# Substitutions in an antibody Fv against a Roadblock/LC7 protein

The target is a bacterial Roadblock/LC7 domain-containing protein.

Target sequence: MDANALIDRLFALSSQIRYVAVRAADGVTMRERAGIADASASESDRYEELLVNPTLLTLVRQRGDIDCGGMRYVLIRYGRFFQFVRPLRDGHVSVAIEADADVLALAGDLDALLDAPL

Starting Fv, with heavy (H:) and light (L:) chains each numbered sequentially: VH: QVQLQQSGPRLVRPSQTLSLTCAISGDSIDSELIFWSWIRQSPSRGLEWLGRTFHIPKWFDDYAVSVKSRITVNPDTSRNQFTLQLNSVTPEDTALYYCARHSLEPDSVSVAFDYWGQGTLVTVSS VL: QSALTQPASVSGSPGQSITISCTGTSSDVLLINFVSWYQQHPDKAPKVLLYEVSKRPSGVSSRFSGSKSGNTASLTISGLQAEDQADYHCSSGLVLFDVVFGGGTKLTVL

Predicted complex (target, then binder):
């Protein structure tokens, strides 16, 4: 899987995507849209992608597997943006989305793209 | 190969500070996805996790609730080592103290300690 | 009192299979999903056998296996050998959360 090619495809879905990360077995690739306002520090992004998001996905997946039909993705409302987080076979994808976006529609588009063979 | 070598005094008087050092070889203390813990063992309580320090991307620490008010775990990157300080000790702090490493694997967020120091028996007595 | 309960002792004969249990409280159902197992011989540091219930690190014998059911994790040792005589500890820990240990189990090989 080519993380940069996937990131290109994800950014192409909407101009309201601020940031994309792809975590795979061999590391994490993170990219922000050029010129983004109020960008987060790359150090805090690493904390999020290496510790927070894998932990959150693990807990929600385990809960969903009990009697909720599993997990598709997690959508988080931070103060300044939405964060879409979804597992891959060997990692996850994380997408930050502008607070004024139609986030449910975009989440559906993101989920459908990530369901396709990568 | 990773090795953890402990050092520090074996006798501490009540109300004083217990201090131990864990020197690391074969790994760097600031390696991402690596967590450095202190664990103690006594006949009455078995194994107890005390706390950890890790660097992702800055230094963080987490401490067990039972000792949180008295404990500090400090990294020392220049010496590639980390220390335990446990304040205001009592005889109930008498135990065999271990330092231990946990690495975060891509397929798991579960904690498992894959490398341990040799252990230091610390007695808290007048 | 530990959040994880183990039997104080178990015993078996060479060649048999034995199982050591590690039981959480009902309020900690997800605690069992993050169980690790350690073997500790006298005067030695613990050595990890299993993590996340059933995952086995490289170099650990396939005679050691793990499972869970309800609020109980289990370590099974097949083909019991004299050198398996040791203390066995379960733990549960999730990155960013506290780590807890069971009280330990002494295995005697008869």
């Amino acid at each position: 899987m080519d993380a940069n090619a996937l990131i290109d495809r994800l950014f192409a879905l909407s101009s309201q995507i601020r940031y994309v990360a792809v975590r795979a077995a061999d590391g994490v690739t993170m990219r922000e849209r050029a010129g983004i306002a109020d960008a987060s520090a790359s150090e805090s992004d690493r904390y999020e992608e290496l510790l927070v998001n894998p932990t959150l996905l693990t807990l929600v997946r385990q809960r969903g597997d009990i009697d909720c039909g599993g997990m598709r993705y997690v959508l988080i409302r931070y103060g300044r943006f939405f964060q879409f987080v979804r597992p891959l076979r060997d990692g996850h994808v994380s997408v930050a989305i502008e607070a004024d976006a139609d986030v449910l529609a975009l989440a559906g588009d993101l989920d459908a793209l990530l369901d396709a063979p990568l | 190969q990773v090795q953890l070598q402990q050092s520090g005094p074996r006798l501490v008087r009540p109300s004083q500070t217990l201090s131990l050092t864990c020197a690391i070889s074969g790994d760097s203390i600031d390696s991402e996805l690596i967590f450095w813990s202190w664990i103690r063992q006594s006949p009455s309580r078995g194994l107890e996790w005390l706390g950890r320090t890790f660097h992702i991307p800055k230094w963080f620490d987490d401490y067990a609730v039972s000792v949180k008010s008295r404990i500090t775990v400090n990294p020392d990157t220049s010496r590639n080592q980390f220390t335990l300080q446990l304040n205001s000790v009592t005889p109930e702090d008498t135990a065999l103290y271990y330092c231990a490493r946990h690495s975060l694997e891509p397929d798991s967020v579960s904690v498992a300690f894959d490398y341990w120091g040799q252990g230091t028996l610390v007695t808290v007595s007048s | 009192q530990s959040a994880l309960t183990q039997p104080a002792s178990v015993s078996g004969s060479p060649g048999q299979s034995i199982t050591i249990s590690c039981t959480g409280t009902s309020s900690d159902v997800l605690l069992i999903n993050f169980v690790s197992w350690y073997q500790q011989h006298p005067d030695k540091a613990p050595k990890v056998l299993l993590y996340e219930v059933s995952k086995r690190p490289s170099g650990v014998s396939s005679r050691f296996s793990g499972s869970k059911s309800g609020n109980t994790a289990s370590l099974t040792i097949s083909g019991l050998q004299a050198e398996d005589q040791a203390d066995y500890h379960c733990s549960s820990g999730l990155v960013l959360f506290d780590v807890v240990f069971g009280g330990g189990t002494k295995l005697t090989v008869l």

All structures and binding changes here are computed predictions, not measurements.

## L:leucine 94 to serine

What does a small, polar side chain do at this CDR-L3 position?

Result: The variant is predicted to bind more weakly than the starting design, which remains the template, the best design so far. L:Leu94 rests against Thr55 and Leu59 on a target helix. The serine variant cannot be placed reliably, but serine probably covers too little of this largely nonpolar patch.

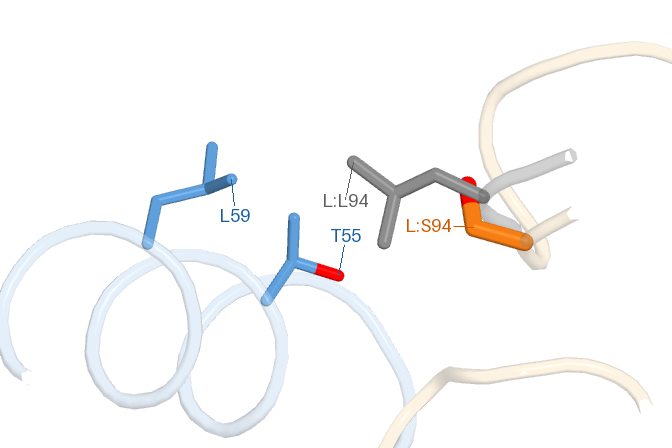
L:leucine 94 to serine, with the old side chain gray, the new one orange, and target Thr55 and Leu59 blue. Only one of the repeated predictions is pictured each time, with dashes for its possible hydrogen bonds; a bond that most other predictions lack is treated as absent in the text.

## H:leucine 33 to threonine and H:phenylalanine 35 to tyrosine

How does CDR-H1 respond to two added hydroxyl groups?

Result: This is a predicted loss. In the template, H:Leu33 lies against target Leu50 and H:Phe35 grazes target Leu51. Polar groups may suit these leucines poorly, though the variant's pose is uncertain and neither substitution is tested alone.

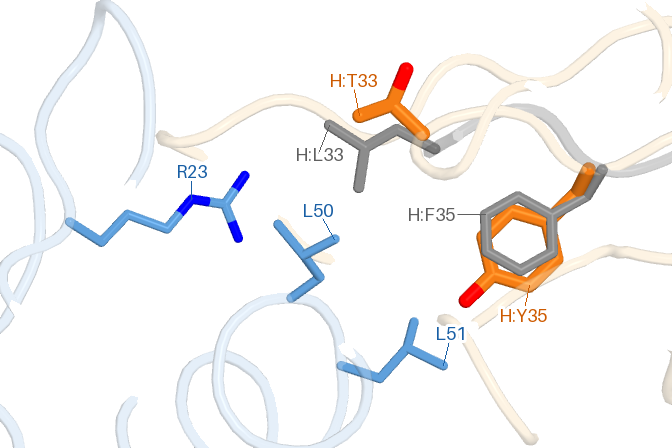
H:leucine 33 to threonine and H:phenylalanine 35 to tyrosine, with target Arg23, Leu50 and Leu51.

## H:isoleucine 56 to valine

Does one carbon fewer matter here in CDR-H2?

Result: The substitution is predicted to be harmless, and the template stays. H:Ile56 meets target Leu50 and Leu51, whereas valine reaches only Leu50. Its contact with Leu51 seems dispensable, perhaps because H:Phe54 and L:Leu96 also cover that residue.

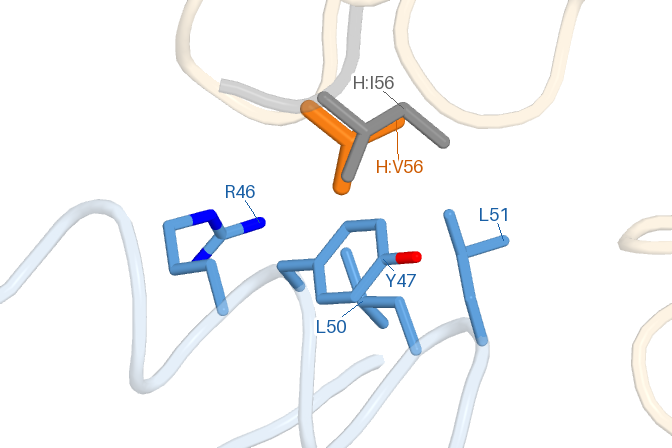
H:isoleucine 56 to valine, with target Arg46, Tyr47, Leu50 and Leu51.

## L:leucine 30 to glycine

What follows from removing this CDR-L1 side chain?

Result: Binding is predicted to be worse. L:Leu30 only brushes target Gln62, and the variant has no dependable pose, so contacts explain little. Glycine may loosen the loop that presents L:Asn33 and L:Phe34.

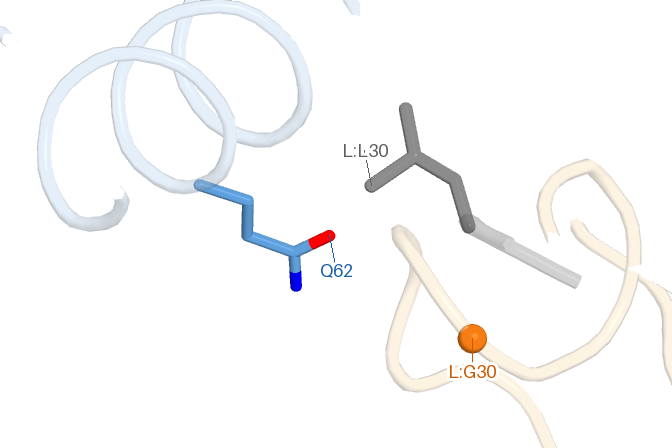
L:leucine 30 to glycine, overlaid on the template's pose beside target Gln62.

## L:asparagine 33 to aspartate, L:phenylalanine 34 to isoleucine and L:glutamate 52 to phenylalanine

How do these changes of charge and shape in CDR-L1 and CDR-L2 fare?

Result: The modelled interface deteriorates. In the template, L:Asn33 hydrogen-bonds to target Gln62, L:Phe34 spans target Thr58, Leu59 and Gln62, and L:Glu52 makes no stable contact. The new contacts are unresolved. Aspartate lacks asparagine's hydrogen-bond donor and isoleucine lacks the broad ring, so either could contribute.

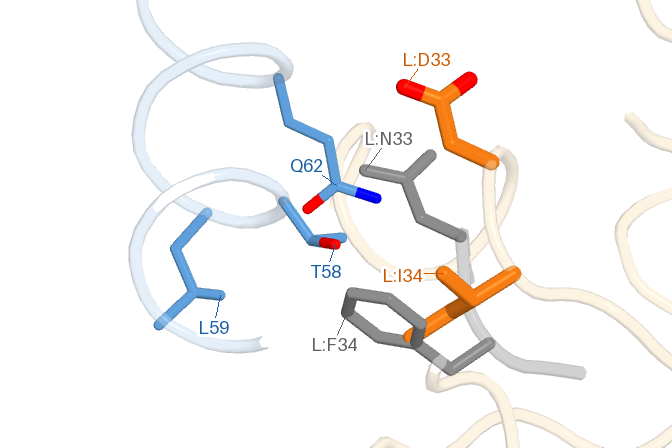
L:asparagine 33 to aspartate and L:phenylalanine 34 to isoleucine, with target Thr58, Leu59 and Gln62.

## H:histidine 102 to phenylalanine, H:proline 106 to aspartate and L:leucine 94 to phenylalanine

What happens when CDR-H3 and CDR-L3 take on two phenyl rings and an acid?

Result: The variant is predicted to bind worse, and its placement is unclear. Beforehand, H:His102 has no steady partner, H:Pro106 skims target Arg23 and Ala25, and L:Leu94 covers target Thr55 and Leu59. A rigid ring may fit poorly in the leucine's place, but the three effects cannot be separated.

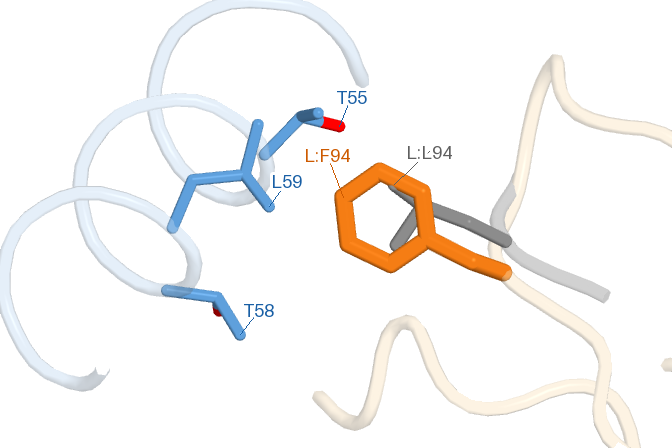
L:leucine 94 to phenylalanine, with target Thr55, Thr58 and Leu59.

## H:phenylalanine 60 to valine and L:leucine 30 to isoleucine

What is the effect of beta-branched side chains at these CDR-H2 and CDR-L1 sites?

Result: Predicted binding is about the same, so neither is adopted. Valine gives up the contact between H:Phe60 and target Tyr47, while L:Ile30 lightly touches target Leu59 as well as Gln62. Either the ring contributes little here or the substitutions offset each other.

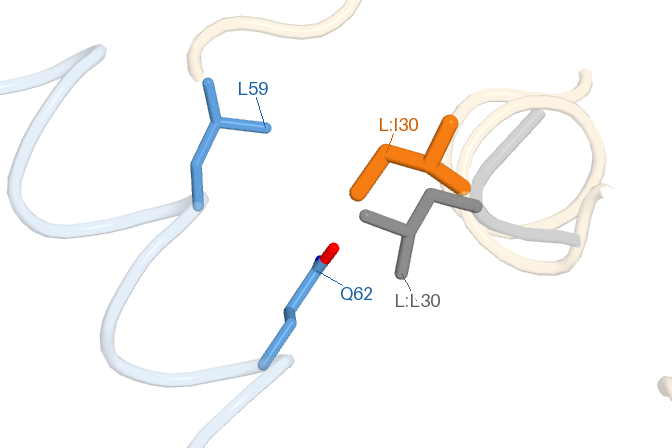
L:leucine 30 to isoleucine, with target Leu59 and Gln62.

## H:proline 57 to lysine and L:valine 95 to threonine

How does a positive charge in CDR-H2 combine with a hydroxyl in CDR-L3?

Result: Together they are predicted to be harmful. H:Pro57 sits against target Glu43, and L:Val95 grazes target Leu51 and Thr55. Lysine could in principle pair with the glutamate, but no trustworthy pose supports that. Losing proline's backbone restraint or valine's nonpolar surface may be the cost.

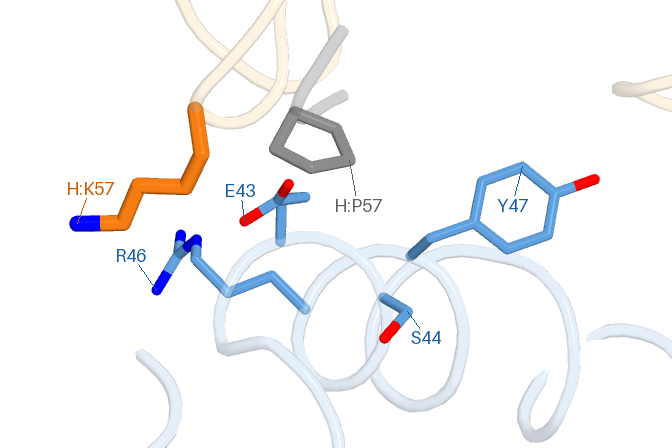
H:proline 57 to lysine, with target Glu43, Ser44, Arg46 and Tyr47.

## H:proline 106 to valine and L:aspartate 98 to proline

What if CDR-H3 gives up a proline and CDR-L3 acquires one?

Result: The pair is predicted to be neutral, and the template stands. H:Val106 settles against target Arg23, Ala24 and Ala25, a patch that proline hardly reaches, and H:Asp107 gains a hydrogen bond to the backbone of target Gly91. Neither L:Asp98 nor L:Pro98 holds a contact. Extra contacts thus need not mean tighter predicted binding.

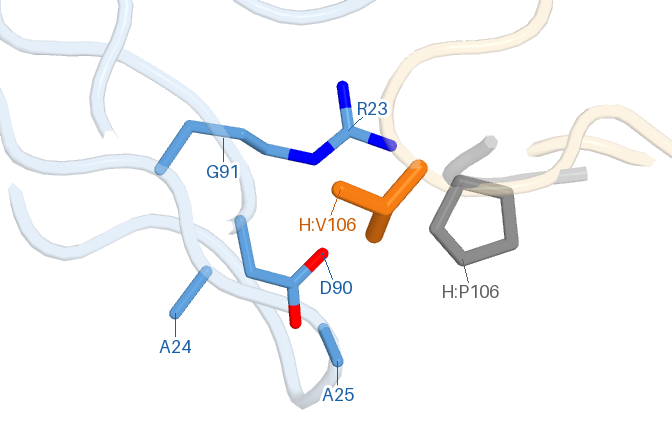
H:proline 106 to valine, with target Arg23, Ala24, Ala25, Asp90 and Gly91.

## H:phenylalanine 35 to tyrosine and L:phenylalanine 34 to histidine

How do more polar rings behave in CDR-H1 and CDR-L1?

Result: Weaker binding is predicted, with no settled pose. The template's H:Phe35 just reaches target Leu51, while L:Phe34 covers target Thr58, Leu59 and Gln62. Histidine may cover that surface less well, but H:Tyr35 also appears in an earlier predicted loss and is equally suspect.

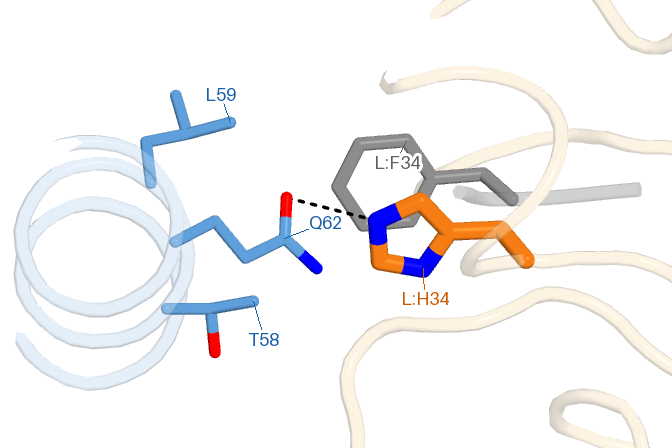
L:phenylalanine 34 to histidine, with target Thr58, Leu59 and Gln62.

## H:valine 109 to leucine, L:leucine 94 to lysine and L:phenylalanine 97 to leucine

What comes of resizing two nonpolar residues and adding a charge across CDR-H3 and CDR-L3?

Result: The outcome is a predicted loss. H:Val109 originally fits against target Pro54 and Thr58, L:Leu94 against target Thr55 and Leu59, and L:Phe97 brushes that same Thr55. The new arrangement is uncertain. Burying lysine's charge is a plausible penalty, consistent with all three replacements of L:Leu94 appearing in variants predicted to bind worse.

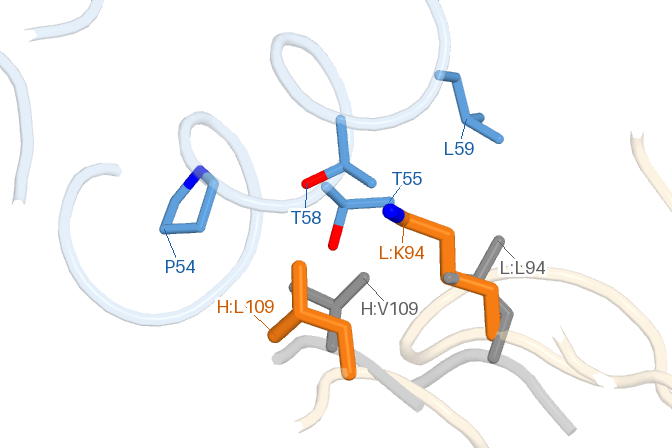
L:leucine 94 to lysine and H:valine 109 to leucine, with target Pro54, Thr55, Thr58 and Leu59.

## L:asparagine 33 to glutamine

Does the length of this CDR-L1 amide matter?

Result: Predicted binding is essentially unchanged, and the template keeps asparagine. Both residues lie against target Gln62 and hydrogen-bond to it, which suggests that the site accepts an amide at either length.

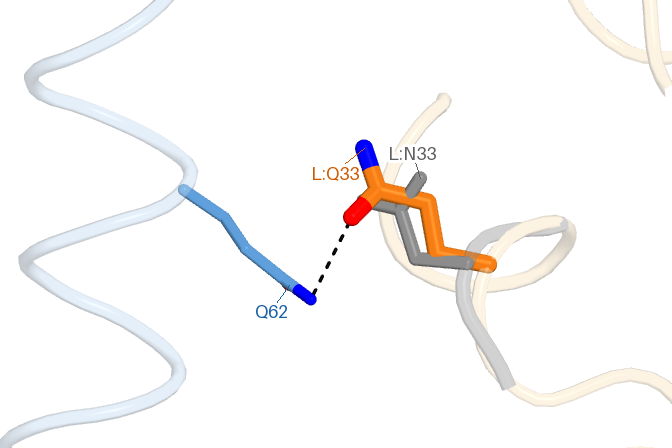
L:asparagine 33 to glutamine, with target Gln62.

## H:phenylalanine 60 to tyrosine and H:proline 106 to tyrosine

What do tyrosines do at these CDR-H2 and CDR-H3 positions?

Result: The variant is predicted to bind far more tightly and becomes the template. H:Tyr60 keeps the contact with target Tyr47. Where proline only skims target Arg23 and Ala25, H:Tyr106 presses against Ala25 and Asp90 in two target loops. Elsewhere, H:Phe54 gains contact with target Tyr47, H:Pro57 with target Arg46, and L:Leu96 with target Val52.

The large ring of H:Tyr106 may bridge a gap that valine and aspartate are too short to span. H:Tyr60 arrives with it, however, so the credit belongs to the pair.

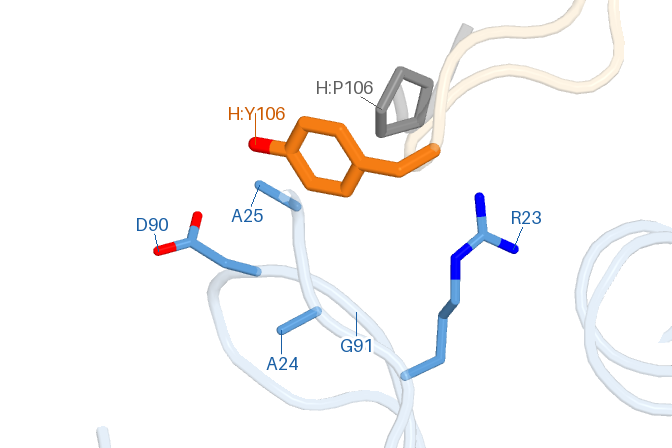
H:proline 106 to tyrosine, with target Arg23, Ala24, Ala25, Asp90 and Gly91.

## H:glutamate 32 to glutamine and H:phenylalanine 35 to tyrosine

How does CDR-H1 fare with a charge removed and a hydroxyl added?

Result: The modelled interface deteriorates sharply, leaving no reliable pose. In the template, H:Glu32 forms a salt bridge with target Arg46 and leans on target Leu50, while H:Phe35 now rests on target Leu51. Neutral glutamine cannot preserve the charge pairing. Yet every variant containing H:Tyr35 is a predicted loss, so the salt bridge cannot take sole blame.

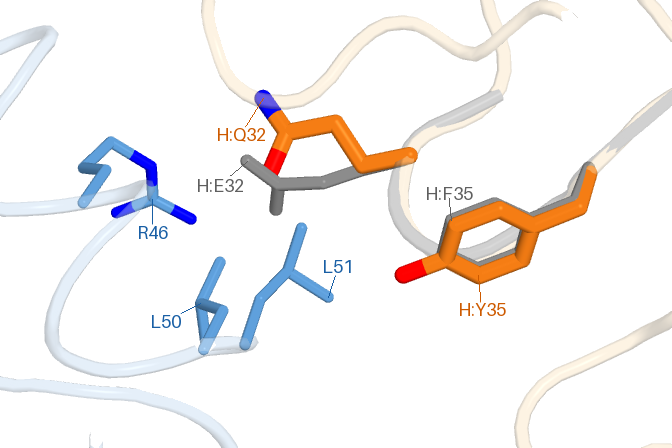
H:glutamate 32 to glutamine and H:phenylalanine 35 to tyrosine, overlaid on the template's pose with target Arg46, Leu50 and Leu51.

## H:serine 31 to threonine, H:histidine 102 to methionine and H:aspartate 107 to leucine

What happens when CDR-H1 and CDR-H3 become less polar?

Result: This is a predicted gain, and all three enter the template. None of the old residues holds a steady contact, and of the new ones only H:Leu107 does, against target Arg23. H:Tyr106 now also meets Arg23 and hydrogen-bonds to the target backbone at Ala24 and Gly27. In exchange, it leaves target Asp90, H:Ile56 leaves target Leu50, and H:Val109 loses a contact with target Thr55.

Leucine may suit the nonpolar stem of the arginine and help seat the neighboring tyrosine, although no variant isolates its effect.

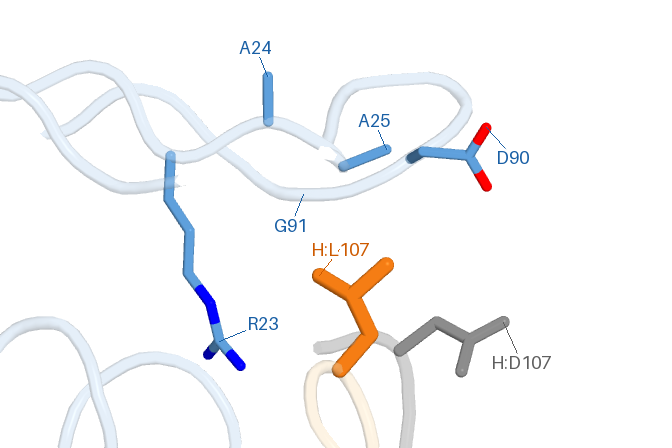
H:aspartate 107 to leucine, with target Arg23, Ala24, Ala25, Asp90 and Gly91.

## H:alanine 112 to tyrosine

What does a much larger side chain do at this CDR-H3 position?

Result: The substitution is predicted to be helpful and joins the template. Neither alanine nor tyrosine makes a stable target contact here, so direct contacts do not explain the outcome. H:Tyr106 newly reaches target Leu50, hinting that the added ring reshapes or supports the loop.

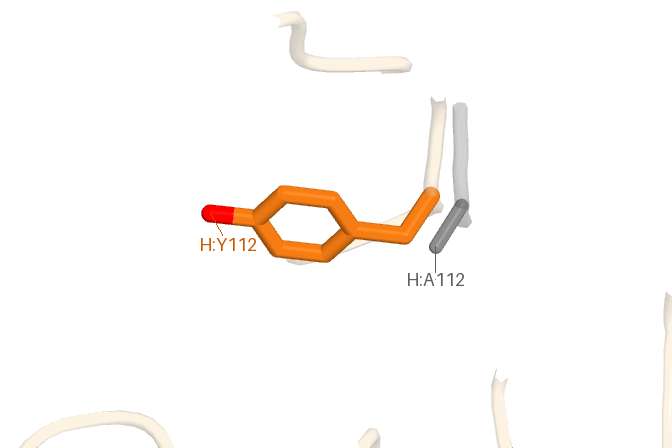
H:alanine 112 to tyrosine, with no target residue near enough to draw.

## The resulting design and what this target wants

The best design overall is predicted to bind far better than the start, with a confidently modelled interface. It carries H:Thr31, H:Tyr60, H:Met102, H:Tyr106, H:Leu107 and H:Tyr112, and its light chain is unchanged.

Final sequence: VH: QVQLQQSGPRLVRPSQTLSLTCAISGDSIDTELIFWSWIRQSPSRGLEWLGRTFHIPKWYDDYAVSVKSRITVNPDTSRNQFTLQLNSVTPEDTALYYCARMSLEYLSVSVYFDYWGQGTLVTVSS VL: QSALTQPASVSGSPGQSITISCTGTSSDVLLINFVSWYQQHPDKAPKVLLYEVSKRPSGVSSRFSGSKSGNTASLTISGLQAEDQADYHCSSGLVLFDVVFGGGTKLTVL

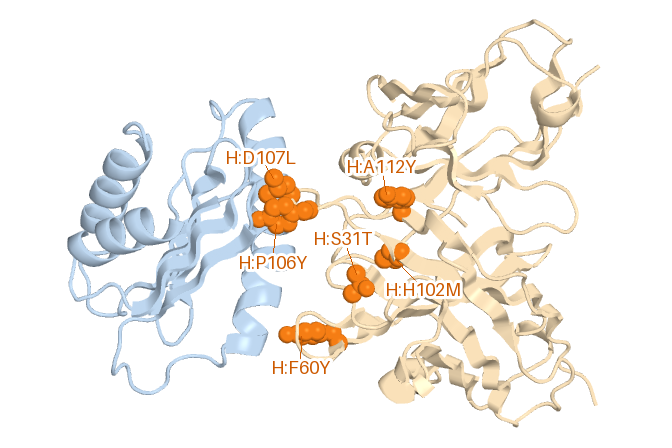
The final complex, with the target pale blue, the binder pale orange and the side chains that differ from the start as orange spheres.

The predictions favor nonpolar and aromatic cover over the target's helical surface. H:Leu33, H:Phe35, H:Phe54, H:Ile56, H:Tyr60 and L:Leu96 surround target Tyr47, Leu50 and Leu51. H:Val109, L:Phe34, L:Leu94 and L:Phe97 continue across target Pro54, Thr55, Thr58 and Leu59. At the polar ends, the favored design keeps an acid, H:Glu32, for target Arg46, and an amide, L:Asn33, for target Gln62, where glutamine also serves.

They also favor a CDR-H3 that reaches the target strands and loops around Arg23, using the ring and hydrogen bonds of H:Tyr106, the nonpolar H:Leu107 and, apparently indirectly, the bulky H:Tyr112. Of these, only H:Tyr112 is tested alone.

The clearest predicted liabilities are serine in place of L:Leu94 and glycine in place of L:Leu30. With less certainty, because the substitutions come in groups, the predictions also argue against neutralizing H:Glu32, adding a hydroxyl to H:Phe35, replacing H:Pro57 or L:Phe34, and putting a charge or a ring in place of L:Leu94.